# Stepwise substitutions in a minibinder against a PsbP-domain protein

The target was a PsbP C-terminal domain-containing protein from Xanthocytophaga: MGFQLKIFLFVLTVWGVGFQGIPKLKKTKLTDQITVSLPDDFHPMTDDEIAAKYFVSRKPTASFSSADRVADFSFNQTTTPGRQQDLAMLKDFFKSGIRSNFTKVDFIQEGVVQINERDFIVLEYTAELRDEDPNSANKGITRQYSYIVYTTIRNKVNVMAFNCPVQVREHWQPIAKEVMNSIKISGK

The starting design was a 65-residue minibinder: MLDESLKEIVEDGLEDEIKDVPDYLLELFLEAMMNIFPFKISKKQKKKIFKNFFKILKKYMKKIE

Here is the predicted structure of the unmutated complex.
């Protein structure tokens, strides 16, 4: 009895240690209709942080980064028309844009999936961009892990993305999955 | 708000690439691109990305005609 109980407690302890690597997520309201759970250390990005990080000058509807600014989550509530029945076609368009604009792309998952009773396009991938400008940062090479979901709300496309460098993917990928699975949208 | 995004395209010398593209497709492009490049990209590489996207967009336009 005592020896087998000690073995059982040891196995439970080891299993529990594996789960201690998952950070506490805090429920965050993106709009009156949309909530997501983000890690405790995620903070809203300042205008300077947004300008320093993103490709285009248009600001996302909301954006957050980890305390070390390595991982980010962005939300865009767009005016782009789209219906729930259009998601499969829209997925093909968004996937083509990703595949064509990176030097290499490895899709981890792609499809239309249900998250908390709403359909989303899911595109999860790693990508490499080789910038051929000899003066570019990072010796011209950037490697990113991305988890992007798209849905439609009142016939308009809404986009949420989690990104981090590939070098820290092992830490952030399980967190990104929990973040995206936490998305809840009320109404149609 | 397409006007600032169109200015960026025009400043990169891509006016001919967008002249026949309806605004709703340009908006779809901009929304698709905002979230996939969370890092700085050189002006030269931006131009390549825009040219490549507009080839894809023109194919998409023909598919839905």
């Amino acid at each position: 009895m005592g020896f087998q109980l000690k073995i059982f407690l040891f196995v439970l302890t080891v299993w529990g240690v594996g789960f201690q690597g998952i950070p506490k997520l805090k429920k965050t309201k993106l709009t009156d209709q949309i909530t997501v759970s983000l890690p405790d250390d995620f903070h809203p990005m300042t205008d300077d942080e947004i300008a320093a990080k993103y490709f285009v000058s248009r600001k996302p509807t909301a954006s957050f980064s980890s305390a070390d600014r390595v991982a980010d989550f962005s939300f865009n509530q767009t005016t782009t028309p789209g219906r729930q029945q259009d998601l499969a076609m829209l997925k093909d368009f968004f996937k083509s844009g990703i595949r064509s604009n990176f030097t290499k792309v490895d899709f981890i998952q792609e499809g239309v999936v249900q998250i908390n009773e709403r359909d989303f396009i899911v595109l999860e991938y790693t990508a490499e961009l080789r910038d051929e400008d000899p003066n570019s940062a990072n010796k011209g090479i950037t490697r990113q892990y991305s988890y992007i979901v798209y849905t439609t709300i009142r016939n308009k496309v809404n986009v949420m993305a989690f990104n981090c460098p590939v070098q820290v993917r092992e830490h952030w990928q399980p967190i990104a999955k929990e973040v995206m699975n936490s998305i809840k949208i009320s109404g149609k | 708000m397409l006007d600032e995004s169109l200015k960026e395209i025009v400043e990169d010398g891509l006016e001919d690439e967008i002249k026949d593209v309806p605004d709703y497709l340009l908006e779809l492009f901009l929304e698709a691109m905002m979230n996939i490049f969370p890092f700085k990209i050189s002006k030269k590489q931006k131009k390549k990305i825009f040219k490549n996207f507009f080839k894809i967009l023109k194919k998409y336009m023909k598919k839905i005609e």

The target's site combined strand residues (S74, N76, V159), a helical face (F93, F94, F102) and loops bearing F55, R58, T79 and D131. The binder met it mainly through helices 3 and 4 and their connecting loop.

All structures and binding effects here were predicted by computation, not measured in a laboratory. Each step was compared with the parent, the best design up to that point.

## 1. E27D and M34I

Together, E27D and M34I were predicted to be neutral, so the parent stayed. In binder helix 3, D27 kept the salt bridge to target R58 and added hydrogen bonds to target T79. Branched I34 traded target K59 and N76 for Y54. These changes may have offset each other.

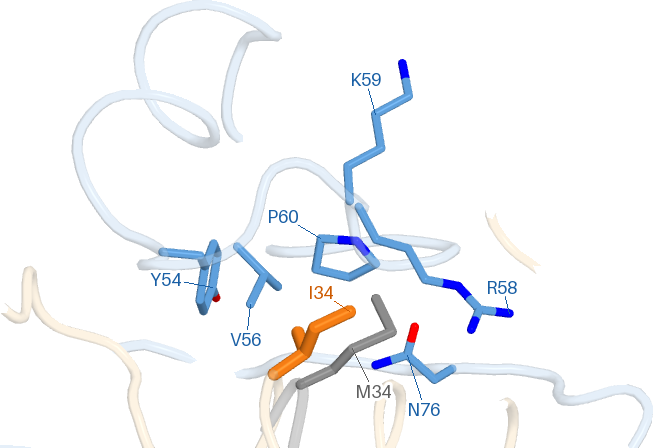
M34I (old side chain gray, new orange) is shown with target Y54, V56, R58, K59, P60 and N76 (blue). The close-ups each come from a single predicted structure, whose polar contacts are dashed; a bond that most other predictions lack is treated as absent in the text.

## 2. M33Q and F39W

With M33Q and F39W, computed binding went down, and both were dropped. Polar Q33 in helix 3 gave up packing against target F55 for a hydrogen bond to target N101, possibly a poor exchange of hydrophobic contact. In the binder's loop, the larger W39 kept the same partners as phenylalanine.

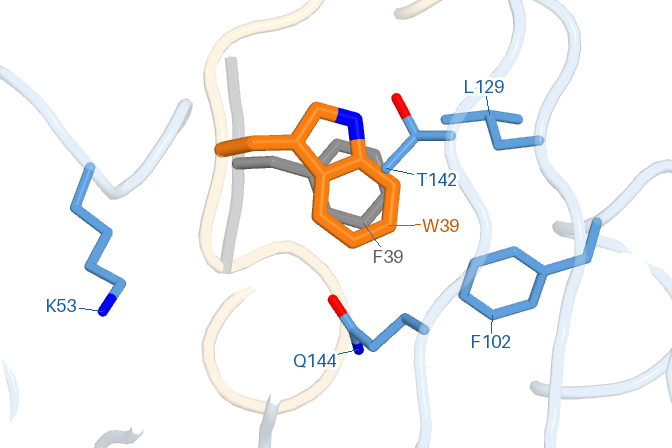
F39W is shown with target K53, F102, L129, T142 and Q144.

## 3. L28I and N52S

L28I and N52S left predicted binding about the same and were not kept. Binder I28 still touched target T80 but no longer F93 or F94. In helix 4, the shorter S52 lost a hydrogen bond to the backbone of target S100. New hydrogen bonds from binder E31 to target T79 may have compensated.

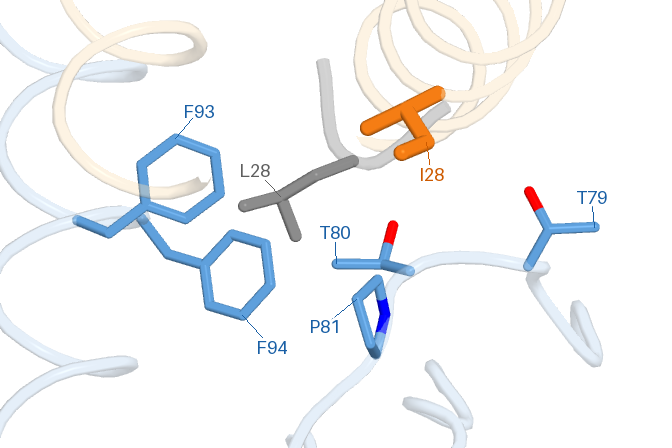
L28I is shown with target T79, T80, P81, F93 and F94.

## 4. F37E and S42L

The loop substitutions F37E and S42L brought a large predicted loss and were discarded. Binder F37 had packed against target F55, F102 and L129, a hydrophobic setting ill suited to a carboxylate. Binder S42 had hydrogen-bonded to target D131, which a leucine side chain cannot do. The variant could not be docked reliably, leaving its contacts unknown.

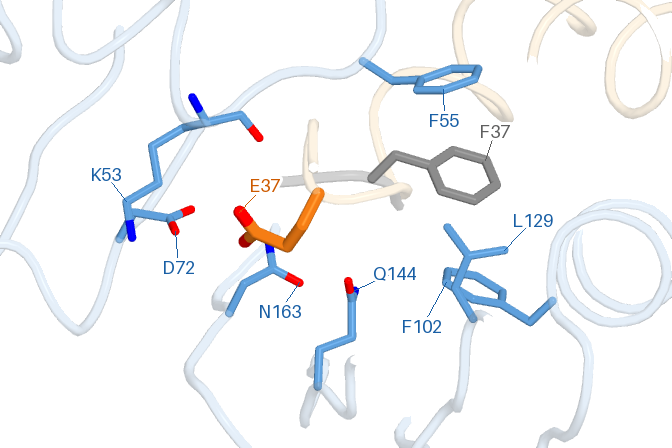
F37E is shown with target K53, F55, F102, L129 and neighbors.

## 5. L2Y and P38S

L2Y with P38S was predicted to be neutral, and the parent remained. Binder position 2, in helix 1, had little target contact with either side chain. In the loop, S38 preserved the packing against target Y54 and N163 and added hydrogen bonds to target D72 and Q144, without evident benefit.

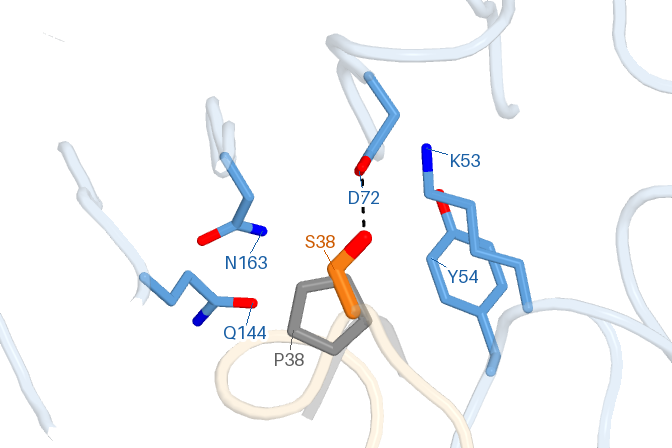
P38S is shown with target K53, Y54, D72, Q144 and N163.

## 6. F37L and K40L

The design carrying F37L and K40L was predicted to bind far more weakly and was set aside. Leucine kept binder position 37 hydrophobic but removed its ring, while binder K40 had been hydrogen-bonded to the backbone of target A51. No dependable model of the complex emerged, and either substitution could have been responsible.

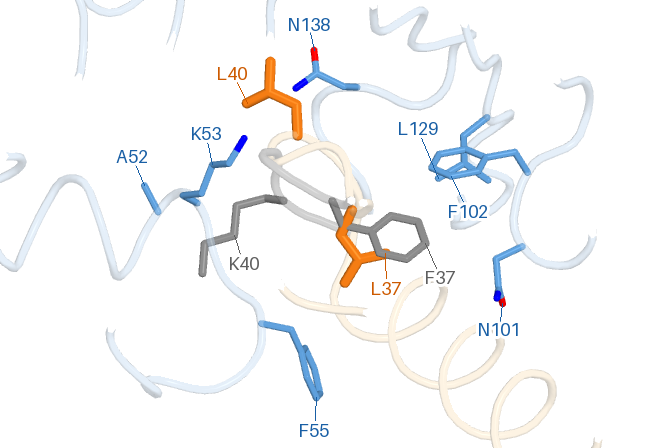
F37L and K40L are shown with target A52, K53, F55, F102, L129 and neighbors.

## 7. L28M and N35D

L28M and N35D, both in helix 3, were predicted to be deleterious and were not retained. Binder M28 lost contact with target F94. Binder D35 kept the hydrogen bond to target N76 but lost its contacts with target S74 and A161. Placing a charge beside hydrophobic target V159 may have been costly.

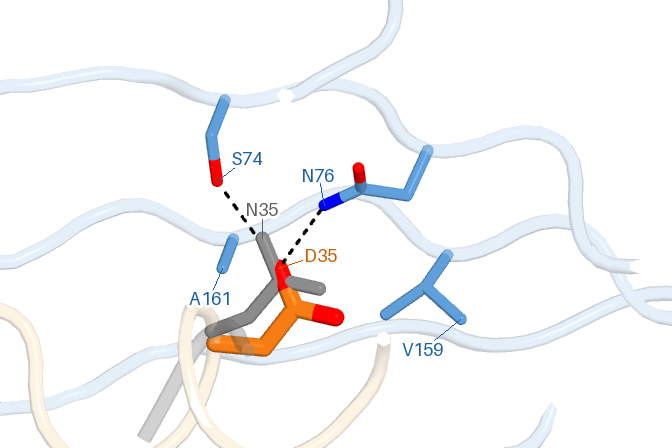
N35D is shown with target S74, N76, V159 and A161.

## 8. E31V and I41V

E31V and I41V produced a large predicted gain and gave a new parent. In helix 3, binder E31 had formed a salt bridge with target R58 and touched T78. V31 instead packed against target R58, N76, T78 and V159, suggesting that this spot suited a compact hydrophobic group better than a charge. In the loop, V41 kept target F55 but lost L129, and binder Y24 gained contact with target T80. Neither substitution was tested alone.

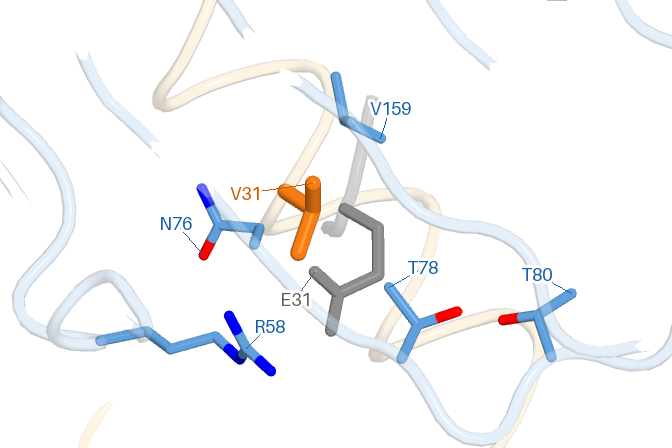
E31V is shown with target R58, N76, T78, T80 and V159.

## 9. F37W and Y60I

Computed binding fell sharply with F37W and Y60I, so the parent stood. Binder W37 left target F55, N101 and F102 for K53, Q144, N163 and C164, perhaps because the larger ring did not fit the original site. In helix 4, the smaller I60 kept target F93 but lost M89 and L90.

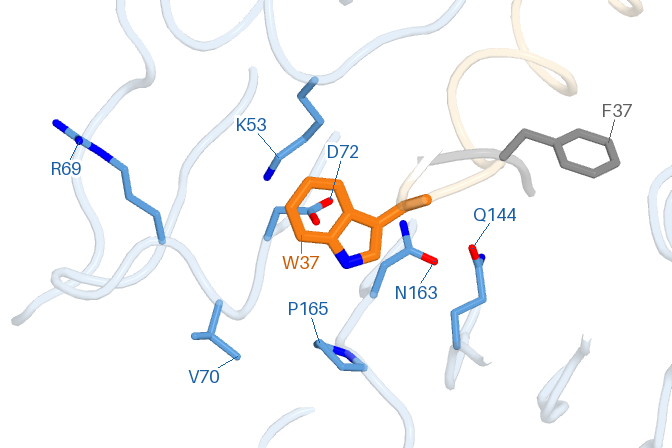
F37W is shown near target K53, Q144 and N163, with the old binder laid onto the new pose.

## 10. Q45M and L57F

The helix 4 substitutions Q45M and L57F gave a predicted loss and were dropped. Binder M45 still packed against target L129 and D131 but lacked glutamine's hydrogen bond to the backbone of target E132. Binder F57 touched target F93, as leucine had, while binder L28 lost that contact, possibly through crowding.

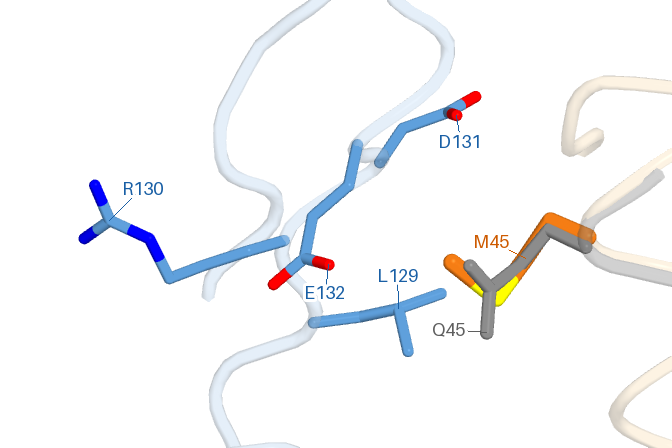
Q45M is shown with target L129, R130, D131 and E132.

## 11. E27D and M33I

With E27D and M33I, the design was predicted to bind more tightly and became the parent. Binder D27 kept the salt bridge to target R58 and the hydrogen bonds to T79 that glutamate was by then making. Binder I33 retained target F55 and added V56. That extra hydrophobic packing may have helped, although the pair was not separated.

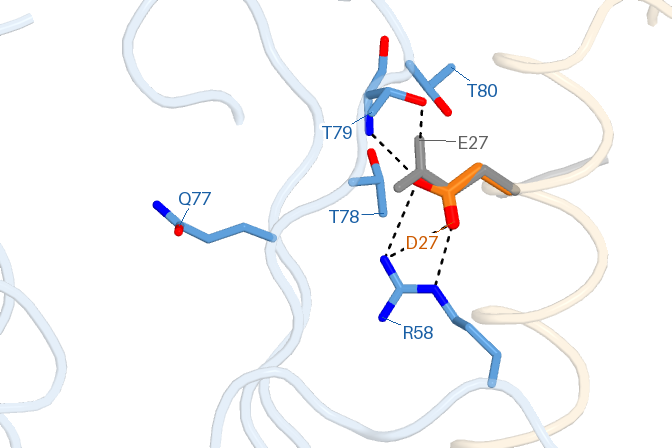
E27D is shown with target R58, Q77, T78, T79 and T80.

## 12. E8G and F50H

E8G and F50H made little difference to computed binding and were not carried forward. Binder position 8, in helix 1, only grazed the target before and after. In helix 4, the more polar H50 largely gave up packing against target F55, suggesting that this contact was dispensable.

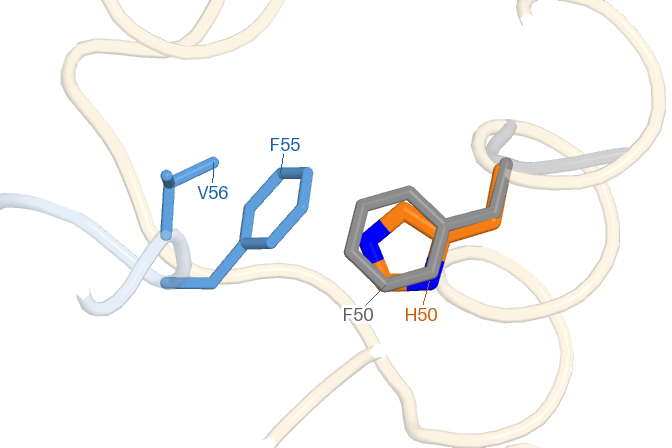
F50H is shown with target F55 and V56.

## 13. A32K and N35H

A32K and N35H were predicted to be strongly deleterious, leaving the parent in place. Binder A32 had nestled against target F93 and F94; the long, charged K32 hydrogen-bonded to the F94 backbone but lost F93. Binder H35 kept the hydrogen bond to target S74 but lost N76, V159 and N163. Both larger side chains may have kept helix 3 from seating closely.

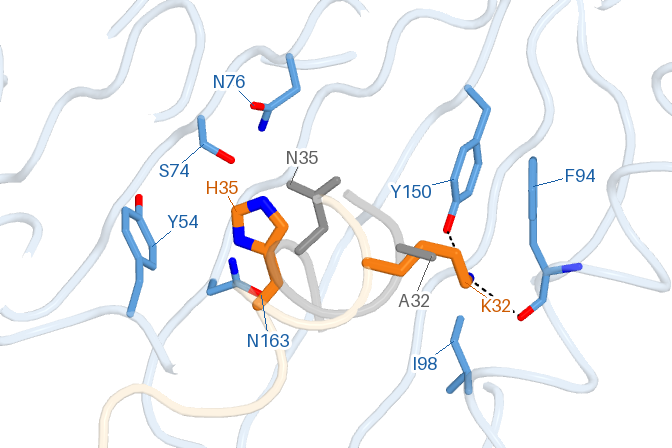
N35H and A32K are shown with target Y54, S74, N76, F94, I98 and neighbors.

## 14. L30W and F53L

L30W with F53L was predicted to bind more weakly and was discarded. Binder W30 still touched target V56 and R58, and binder L53, in helix 4, still touched target G97 and N101. These unchanged partners did not explain the result, though binder A32 lost its packing against target F93 and F94.

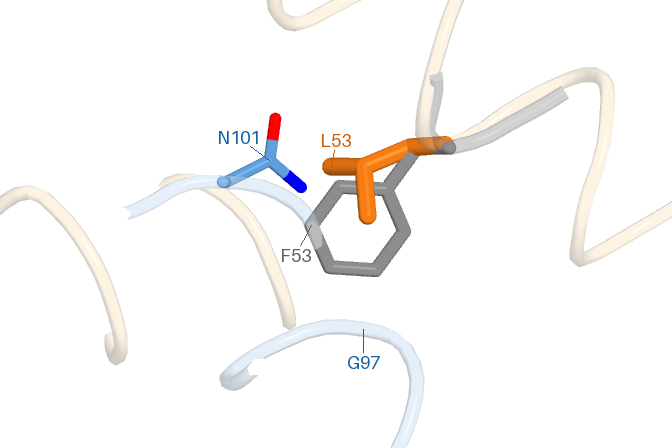
F53L is shown with target G97 and N101.

## 15. D12A and F53M

Computed binding went up with D12A and F53M, and both entered the parent. Binder M53 kept target G97 and exchanged N101 for F93; its flexible chain may have reached that ring where phenylalanine and leucine had not. Binder position 12 had no consistent target contact either way, but nearby E8 gained contacts with target V56 and S57, so an indirect contribution was possible.

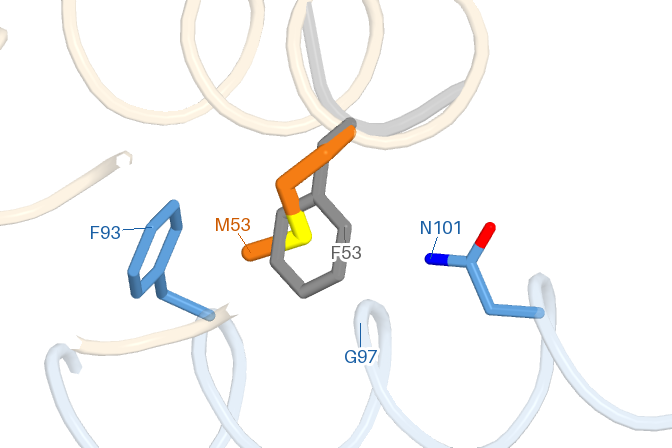
F53M is shown with target F93, G97 and N101.

## 16. N35S and Q45L

N35S and Q45L were predicted to be neutral and were not adopted. Binder S35 lost the hydrogen bonds to target S74 and N76 but made a backbone one to N163. Binder L45 kept its packing against target L129 and D131 while losing the hydrogen bond to E132. The lost bonds therefore seemed inessential, which also made Q45M a less likely cause of the loss in step 10.

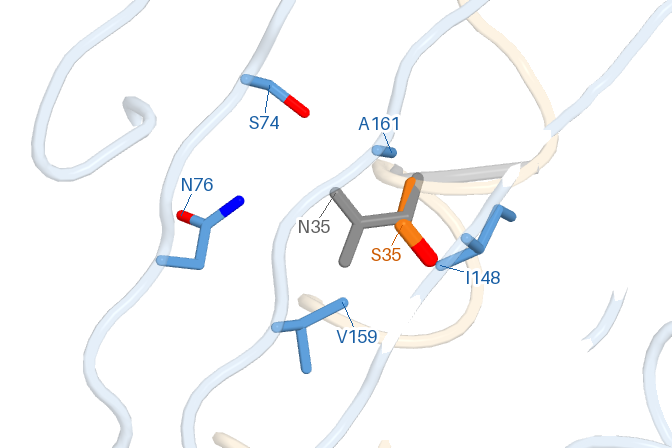
N35S is shown with target S74, N76, I148, V159 and A161.

## What the predictions favor

The best design came from step 15 and was predicted to bind far more tightly than the start. It carried D12A, E27D, E31V, M33I, I41V and F53M: MLDESLKEIVEAGLEDEIKDVPDYLLDLFLVAIMNIFPFKVSKKQKKKIFKNMFKILKKYMKKIE

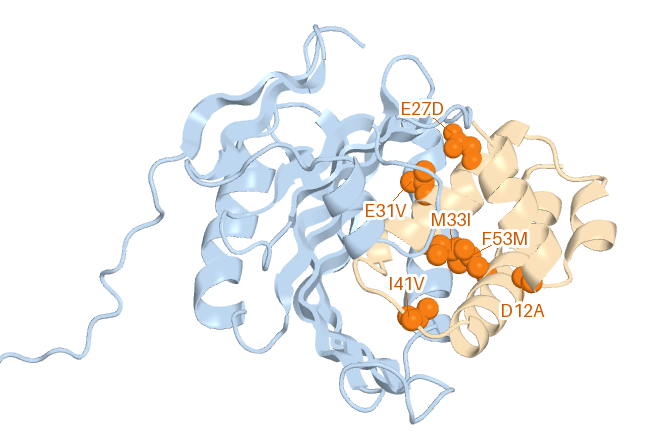
The final complex is shown with the target pale blue, the binder pale orange and the changed side chains as orange spheres.

Because substitutions came in pairs, preferences at single positions remain inferences. The predictions favor compact hydrophobic side chains on binder helix 3: valine at 31 against target T78 and V159, alanine at 32 against F93 and F94, and isoleucine at 33 against F55 and V56. An acid at binder position 27 pairs with target R58, and position 35 appears to suit a small, uncharged polar residue.

In the binder's loop, the predictions favor F37 against target F55 and F102, since every variant replacing it suffered a large predicted loss. The best design also kept binder F39 against target L129, along with the hydrogen bonds from binder K40 and S42. On helix 4, binder M53, L57 and Y60 covered target F93.

The predictions argue against replacing F37, putting charge or bulk at binder positions 32 and 35, and adding larger rings at 30, 39 or 57, where they reached no new target residues.